A loop tryptophan, followed directly by two prolines, was the most distinctive residue of the site on the target, a DUF35 domain-containing protein from Nitrososphaerota. The site also included part of a helix and several strands bearing both hydrophobic and charged side chains. The binder was a nanobody (VHH). All structures and binding outcomes described here were computed, and none was measured.

Target sequence: MTRFEDELSRNNFVCSKCMKCIHWVWPPSEFCNKCLGNVEWLHVPSNATLVEFSRKGDAYFCIAEFENSIRVIGTISEPISDLIPGQMLILEYCTYDKTPKFVFKIS

Starting nanobody sequence: EVQLLESGGGEVQPGGSLRLSCAASGSTISSYFMSWYRQAPGKQREWVSTITTDGGTFYAESVKGRFTISRDNAKNTLYLQMSSLRAEDTAVYYCARDRFAVGSGYWGIDYWGQGTLVTVKP

The predicted pose of the binder on its target:
């Protein structure tokens, strides 16, 4: 289990950030994918942008983007109205069980 | 041991249809994100479609409205229904078990199939 997966299983959404290049390393890695320098593992801010959604029955699935760089697939709890790409989402919780799970609400 | 075996590729005329299948063994595919990728000659392998554990589907812009991902949990088989095929759809298509279906490359793939060739003739 990678560090990324292990932290997700504890409801911690963290990712590596290069402190020299000042960018999130995505996909997560122990070294910067641009300069090979050291990274810090930091909590990803919980605000995200809705990139795309799909619906099956009463369930809504999304692609959400954090920090203009990190994209994950998740679900949106209690969607109230029509979803519009570009809407702000907030991450409610995350976990990991065979696959990552990210649950969002409209902010 | 997880094995993924694609089938259903072949030659078709433009505008034609094919259904690709991916039979899985050693793993229950309904417990994982499952994806299709494709690789045209001389190009990087690119994401085509993903189905989530709960049945959510996502598609690359180039195939939206023409391709449909699905699965049959009883048969442990993933499908890609392709219609309105174009020359640019010519590629080797790969079934993949995808831990992180996030569209930032394929680093989250832990198992690949061997691929099935789709050729759309001019």
């Amino acid at each position: 289990m990678t560090r990324f997966e292990d932290e997700l299983s504890r409801n911690n959404f963290v990712c590596s950030k290069c402190m020299k290049c000042i960018h999130w390393v995505w996909p997560p890695s122990e070294f910067c994918n641009k300069c090979l320098g050291n990274v810090e593992w930091l909590h990803v801010p919980s605000n995200a942008t809705l990139v795309e959604f799909s619906r099956k029955g009463d369930a809504y699935f999304c692609i959400a983007e954090f920090e203009n760089s990190i994209r994950v697939i998740g679900t949106i709890s209690e969607p109230i109205s029509d979803l519009i790409p570009g809407q702000m989402l907030i991450l409610e919780y995350c976990t990991y069980d065979k696959t990552p799970k990210f649950v969002f609400k409209i902010s | 041991e997880v094995q993924l075996l694609e089938s259903g590729g072949g030659e078709v005329q433009p505008g034609g249809s094919l259904r690709l299948s991916c039979a899985a063994s050693g793993s229950t595919i309904s417990s994982y994100f499952m994806s299709w990728y494709r690789q045209a000659p001389g190009k990087q392998r690119e994401w085509v479609s993903t189905i989530t554990t709960d049945g959510g589907t996502f598609y690359a812009e180039s195939v939206k409205g023409r391709f449909t991902i699905s699965r049959d949990n009883a048969k442990n088989t993933l499908y890609l229904q392709m219609s309105s095929l174009r020359a640019e759809d010519t590629a080797v298509y790969y079934c993949a078990r995808d831990r992180f279906a996030v569209g930032s490359g394929y680093w989250g793939i832990d198992y690949w199939g061997q691929g099935t060739l789709v050729t759309v003739k001019p």

Residues were numbered sequentially along each chain, without an antibody scheme. In the starting model, binder Phe58 in CDR2 lay against target Glu52, Phe53, Phe61, Cys62, Ile63 and Ile73, and binder Thr57 made a backbone hydrogen bond to target Ser54. In CDR1, Tyr32 and Phe33 covered target Lys98 through Pro100. In CDR3, Phe100 met target Phe4, Glu5 and Pro100, while Trp107 rested on target Pro27 and Pro28. Salt bridges joined binder Lys64 to target Glu52 and binder Arg99 to target Glu5. Each mutant was built on and compared with the baseline, the best design up to that point.

Arg99Thr+Val102Ile weakened predicted binding. Binder Arg99 had paired with target Glu5, which the short, neutral threonine only grazed. Binder Ile102 reached target Val72, where valine had merely brushed Arg71 and Ile73, and binder Phe33 gained target Ile73. The lost charge pair may have outweighed this added packing, although the substitutions were not separated.

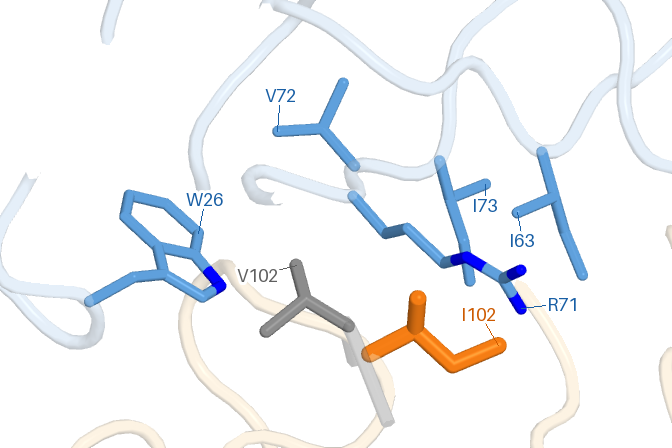
Val102Ile is shown with the old side chain in gray, the new one in orange, and target residues including Arg71, Val72 and Ile73 in blue. Here and below, any dashes link polar atoms that lie close in one sampled model; the text counts only contacts that most of the models share.

With Gly56Ala+Phe100Trp, predicted binding was weaker. The new methyl group in CDR2 touched target Phe61. Binder Trp100 retained target Phe4 and Glu5 but exchanged Pro100 for Pro28, which binder Trp107 no longer contacted. The larger ring may have competed with its CDR3 neighbor, but either substitution could have been responsible.

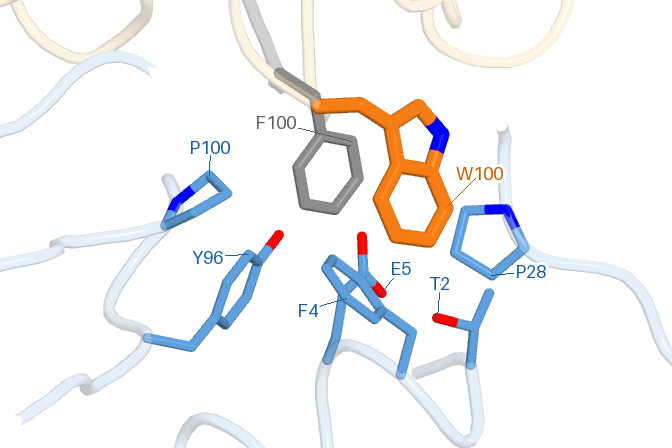
Phe100Trp is shown with target Phe4, Glu5, Pro28 and Pro100.

Thr53Tyr gave weaker predicted binding. This CDR2 threonine had only skimmed target Thr99, whereas tyrosine extended to target Lys101. Binder Phe33 traded target Thr99 for Ile73, and binder Trp107 gained target Trp26. The bulky ring seemed to shift the surrounding interface, though the contacts did not clearly explain the cost.

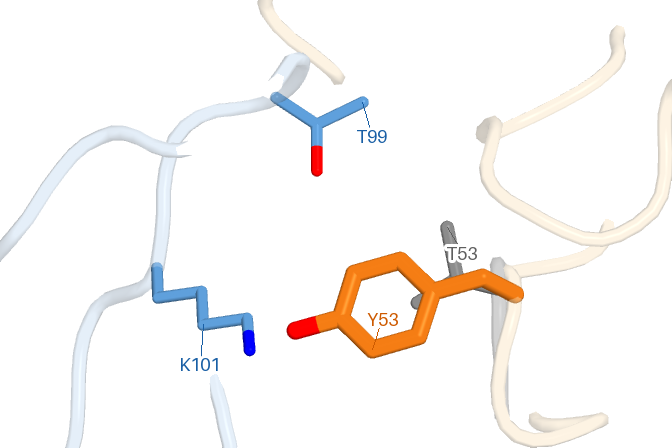
Thr53Tyr is shown beside target Thr99 and Lys101.

Asp54Glu+Trp107Leu strengthened predicted binding and became the baseline. Binder Glu54 kept the aspartate's contact with target Phe61 and added a salt bridge to target Lys101, plausibly through the reach of its extra methylene. Binder Leu107 held target Pro27 but released Pro28, and binder Phe100 moved onto both prolines, leaving target Glu5 and Pro100. Binder Phe33 also gained target Ile73. The benefit could have come from charge pairing, CDR3 repacking or both.

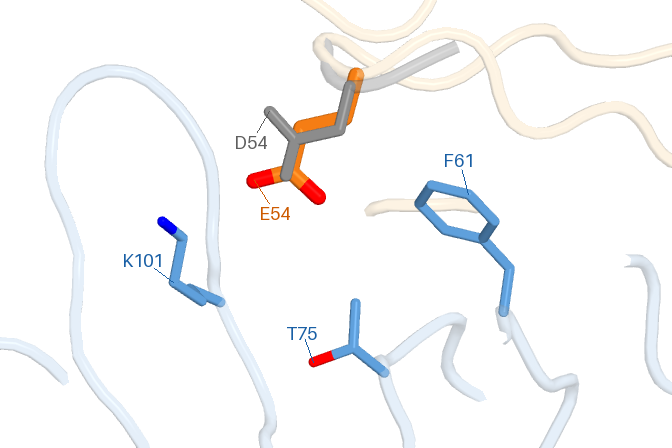
Asp54Glu is shown with target Phe61, Thr75 and Lys101.

For Phe58Val+Gly108Gln, predicted binding was far weaker. The complex could not be modelled reliably, so the new contacts were unknown. Valine would be expected to cover much less of the target surface around Phe61, Ile63 and Ile73 than the phenyl ring had, while glutamine added bulk where binder Gly108 had lain close to target Pro27.

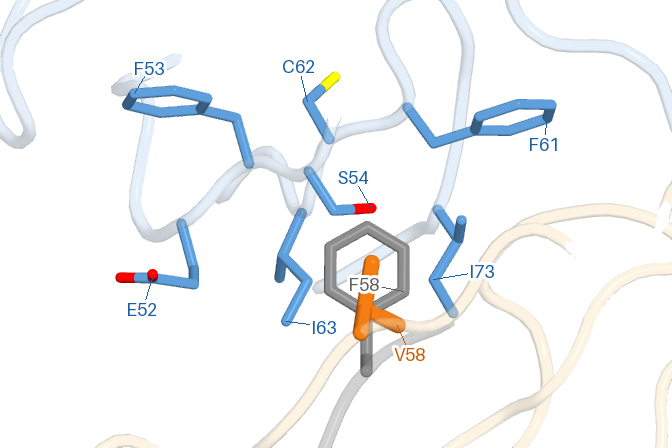
Phe58Val is shown against target Phe53, Phe61, Ile63 and Ile73.

Gly56Ala alone made predicted binding weaker. Glycine had made glancing contact with target Ser54 and Phe61. Alanine settled against that phenylalanine, but binder Tyr32 lost target Lys98. In this baseline, the added methyl may have nudged the nanobody's orientation or restricted the CDR2 backbone.

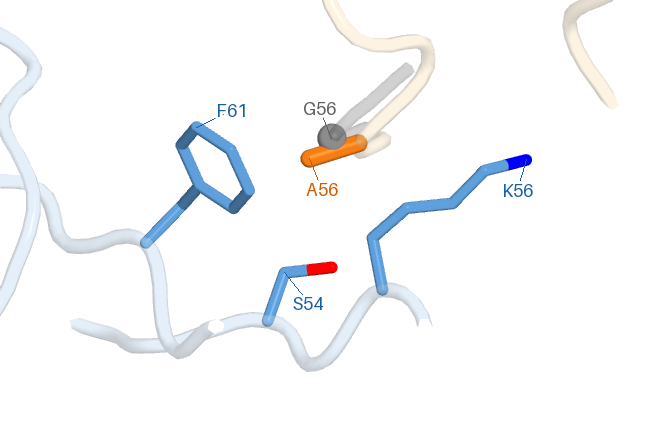
Gly56Ala is shown near target Ser54, Lys56 and Phe61.

Phe58Tyr+Leu107Phe greatly weakened predicted binding, and no dependable binding geometry emerged. Tyrosine added a hydroxyl to a ring that had faced a largely hydrophobic part of the target, and phenylalanine restored aromatic bulk at the position that had touched target Pro27. Their effects could not be told apart.

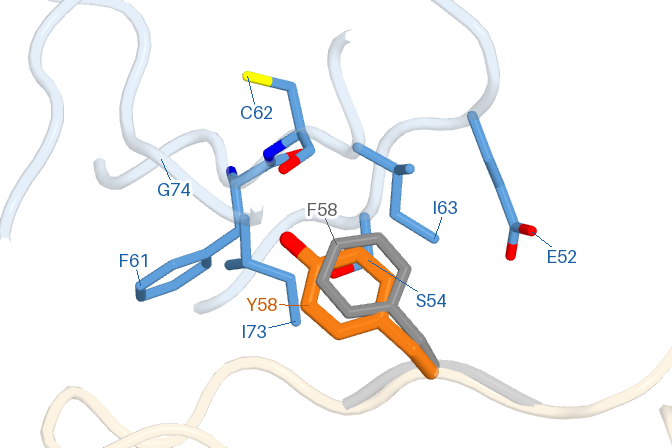
Phe58Tyr is laid onto the earlier design's pose, with target Glu52, Phe61, Ile63 and Ile73.

Predicted binding of Phe58Ile+Ala101Ile was far weaker, with the nanobody's placement left uncertain. Isoleucine kept binder position 58 hydrophobic, but a branched chain may have been a poor replacement for a flat ring lying across the target strands. The other isoleucine could have crowded the spot where binder Ala101 had grazed target Ile73.

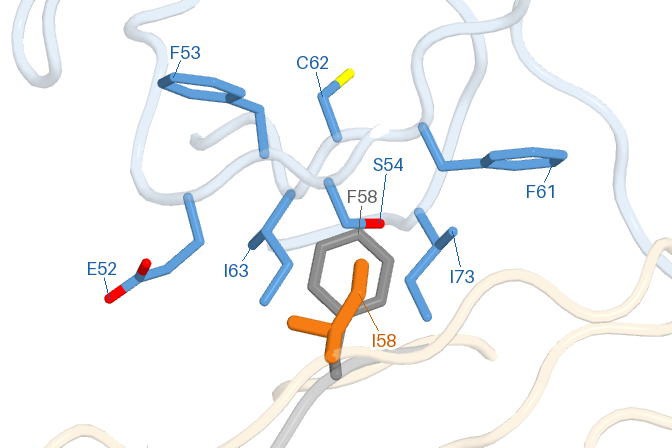
Phe58Ile is shown with target Phe53, Phe61, Cys62, Ile63 and Ile73.

Ser104Tyr left predicted binding essentially unchanged and was not retained. In CDR3, serine had lain against target Trp26 and Pro27, whereas tyrosine contacted target Ile63 and Arg71. One patch was apparently exchanged for another of similar value.

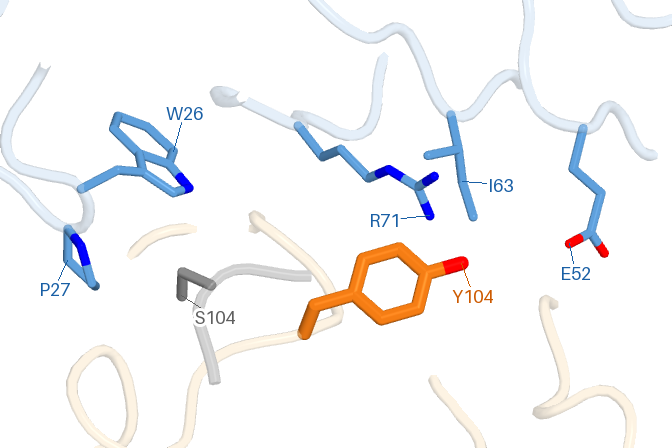
Ser104Tyr is shown with target Trp26, Pro27, Ile63 and Arg71.

Phe58Ser+Ala101Tyr resulted in much weaker predicted binding. No trustworthy arrangement of the complex was obtained. Serine removed the ring that had covered the target strands, and tyrosine put a large side chain at a binder position next to target Ile73. Either could have disrupted the fit.

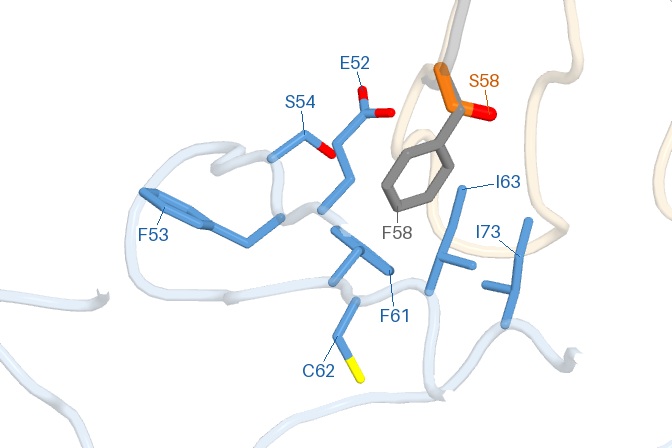
Phe58Ser is superimposed on the earlier design's pose beside target Phe53, Phe61, Ile63 and Ile73.

After Val102Trp, predicted binding was about the same, and the baseline stood. Binder Val102 had rested on target Ile73, while tryptophan reached target Trp26 and Pro27 instead. Aromatic and proline rings generally pair well, but here that seemed only to offset the lost strand contact.

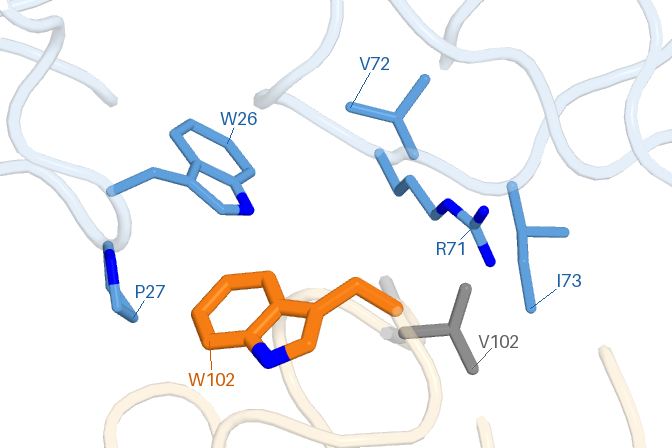
Val102Trp is shown with target Trp26, Pro27, Arg71 and Ile73.

Glu54Asp+Asp98Trp made predicted binding far weaker and left the binding mode unresolved. Shortening binder Glu54 probably sacrificed its salt bridge to target Lys101, yet the starting design had formed an interface with aspartate there. Binder Asp98 had no persistent target contact, so any harm from tryptophan may have arisen through the shape of CDR3.

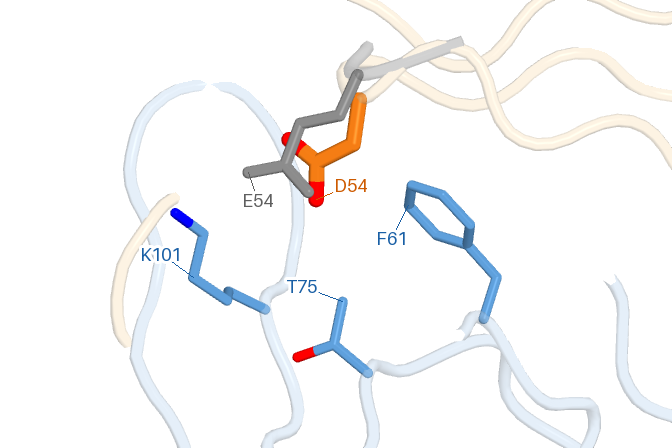
Glu54Asp is placed on the earlier design's pose near target Phe61, Thr75 and Lys101.

Ala101Gly gave stronger predicted binding and was carried forward. Like alanine, glycine scarcely touched target Ile73. The gains lay with its neighbors: binder Phe100 added target Trp26 and Pro100, and binder Val102 added target Arg71. Removing the methyl probably gave CDR3 the room or backbone freedom to settle closer.

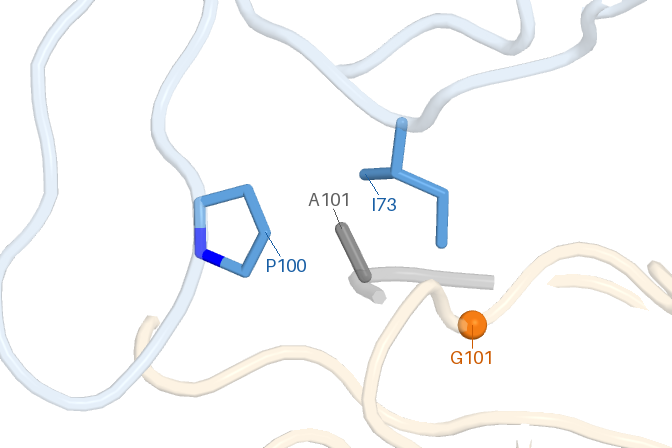
Ala101Gly is shown with target Ile73 and Pro100.

With Phe58Tyr+Gly101Leu, predicted binding became much weaker, and contacts could not be assigned with confidence. Leucine may have undone the closer CDR3 fit that glycine allowed near target Ile73, while the tyrosine hydroxyl may have been hard to accommodate against the target strands.

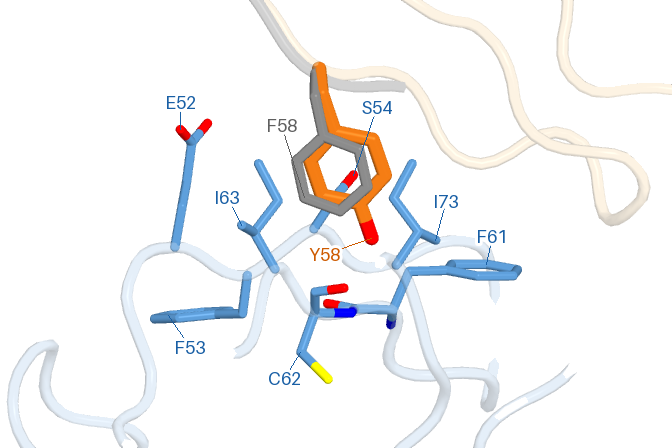
Phe58Tyr is overlaid on the earlier design's pose with target Phe53, Phe61, Ile63 and Ile73.

Phe33Trp weakened predicted binding. The larger CDR1 ring kept target Ile73 and Thr99 and also reached Pro100. However, binder Phe100 lost that same proline, and binder Val102 lost target Val72. Tryptophan appeared to gain its contact by displacing CDR3.

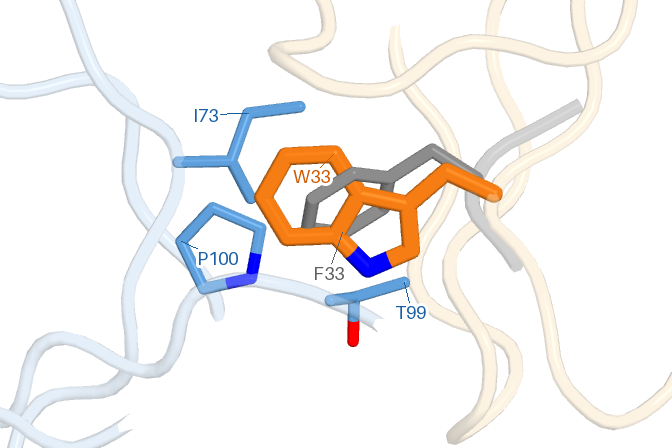
Phe33Trp is shown against target Ile73, Thr99 and Pro100.

For Gly56Ala+Val102Ser, predicted binding was stronger, and both substitutions entered the baseline. Binder Val102 had contacted target Ile63, Arg71, Val72 and Ile73. Serine kept Arg71 and Val72 and hydrogen-bonded to the target backbone at Arg71, while binder Ser104 gained a hydrogen bond to target Trp26. Binder Ala56 again met target Phe61. Because Gly56Ala alone had been unfavorable in an earlier baseline, the new hydrogen bonds were the likelier source of the gain, though Val102Ser was not tested alone.

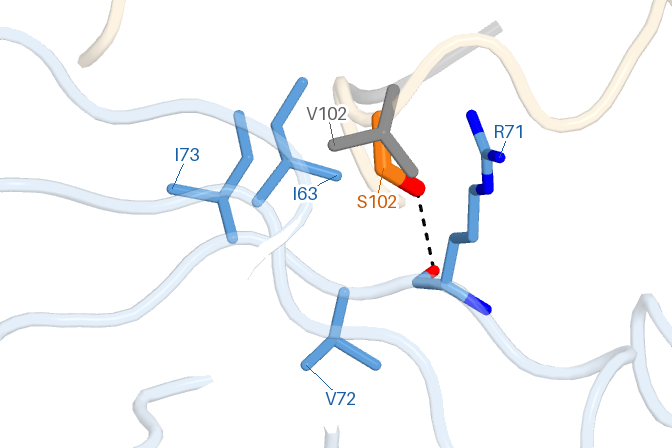
Val102Ser is shown with target Ile63, Arg71, Val72 and Ile73.

Phe58Tyr by itself left predicted binding far weaker, with no reliably placed complex. The phenyl ring had contacted target Glu52 through Ser54, Phe61 through Ile63, and Ile73. This mutant isolated the cost of a single hydroxyl, suggesting that the pocket lacked either room for it or a partner to satisfy it once buried.

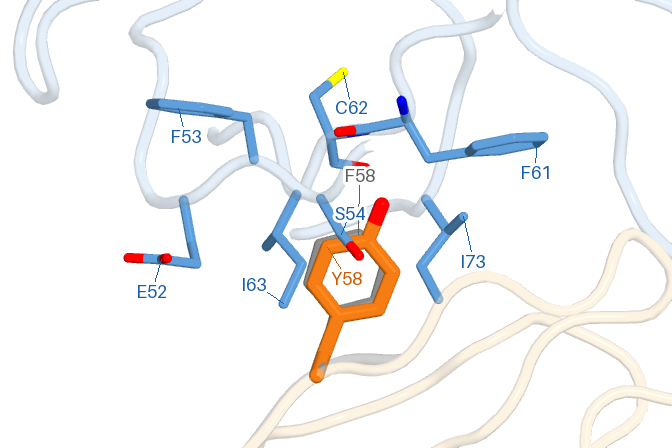
Phe58Tyr is laid onto the earlier design's pose among target Glu52, Ser54, Phe61, Cys62, Ile63 and Ile73.

Thr52Ile+Phe100Trp sharply weakened predicted binding. Binder Ile52 kept the threonine's contact with target Ile73 and added Phe61, but binder Phe33 lost target Ile73. Binder Trp100 retained target Phe4, Pro27, Pro28 and Pro100 while losing Trp26. The indole may have been too large for this space, although such modest contact changes did not explain the size of the drop.

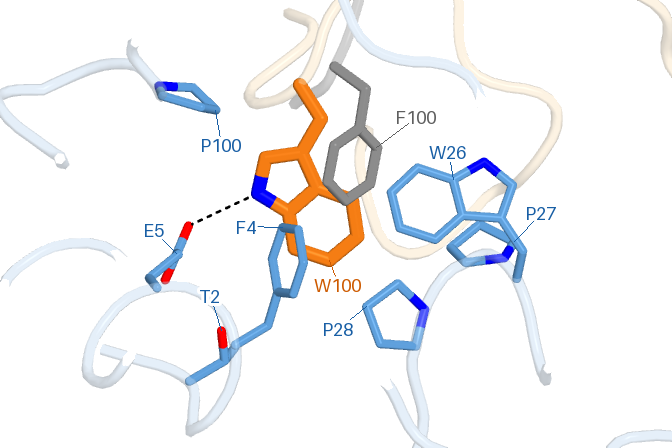
Phe100Trp is shown with target Phe4, Trp26, Pro27, Pro28 and Pro100.

Thr52Ile+Tyr106Pro produced stronger predicted binding and became the baseline. Binder Ile52 again spanned target Phe61 and Ile73, a nonpolar surface suited to it. Binder Ser102 gained target Ile73, and binder Phe100 lost target Pro100. Neither tyrosine nor proline at binder position 106 held a lasting contact, so proline may have acted by shaping CDR3. Neither substitution could be credited alone, but the result pointed toward Phe100Trp as the liability in the preceding mutant.

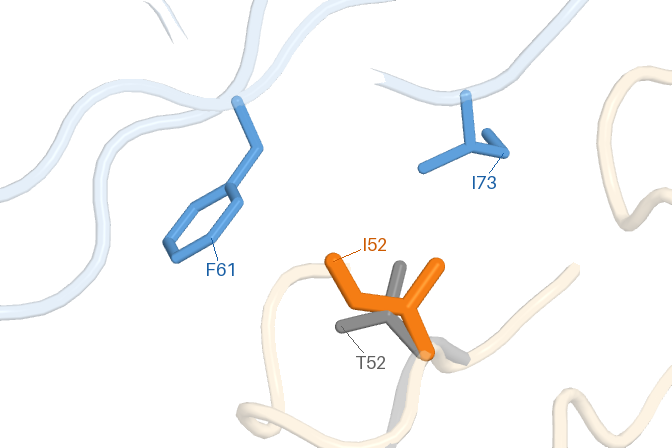
Thr52Ile is shown beside target Phe61 and Ile73.

The best design overall carried Thr52Ile+Asp54Glu+Gly56Ala+Ala101Gly+Val102Ser+Tyr106Pro+Trp107Leu. Its predicted binding was far stronger than that of the starting nanobody, and its interface was modelled with confidence.

Final nanobody sequence: EVQLLESGGGEVQPGGSLRLSCAASGSTISSYFMSWYRQAPGKQREWVSTIITEGATFYAESVKGRFTISRDNAKNTLYLQMSSLRAEDTAVYYCARDRFGSGSGPLGIDYWGQGTLVTVKP

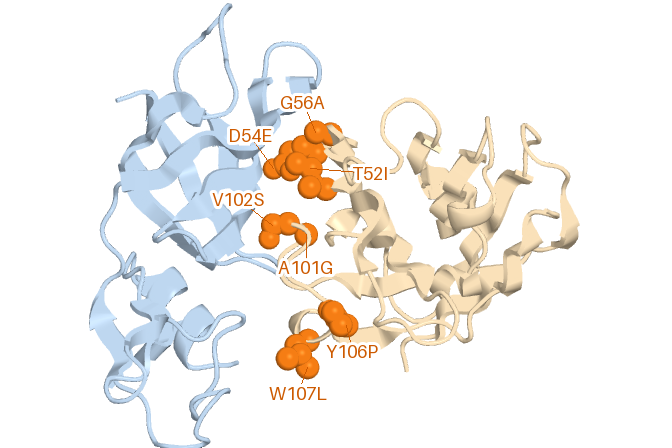
The whole final complex is shown with the target in pale blue, the binder in pale orange, and side chains that differ from the start as orange spheres.

Above all, the predictions favored phenylalanine at binder position 58, lying across the target strands around Phe61, Ile63 and Ile73. Every mutant replacing it had far weaker predicted binding, although only tyrosine was tested alone. Around it, binder Phe33, Ile52, Glu54 and Ala56 together covered target Phe61 and Ile73, though Ala56 showed no benefit of its own. The backbone hydrogen bond from binder Thr57 and the salt bridges from binder Lys64 and Arg99 to target Glu52 and Glu5 remained in the final model, whereas the bridge from binder Glu54 to target Lys101 did not.

In CDR3, the predictions favored Phe100 against target Phe4, Trp26, Pro27 and Pro28, followed by glycine at binder position 101. Small polar side chains at binder positions 102 and 104 supplied hydrogen bonds to the target Arg71 backbone, and the latter also to target Trp26. Binder Pro106 and Leu107 each arrived as half of a favorable pair. The main things to avoid were changing binder Phe58 and adding aromatic bulk: larger rings at binder positions 33 and 53 weakened predicted binding, tryptophan at 100 appeared only in unfavorable mutants, and rings at 102 or 104 moved contacts without a predicted gain.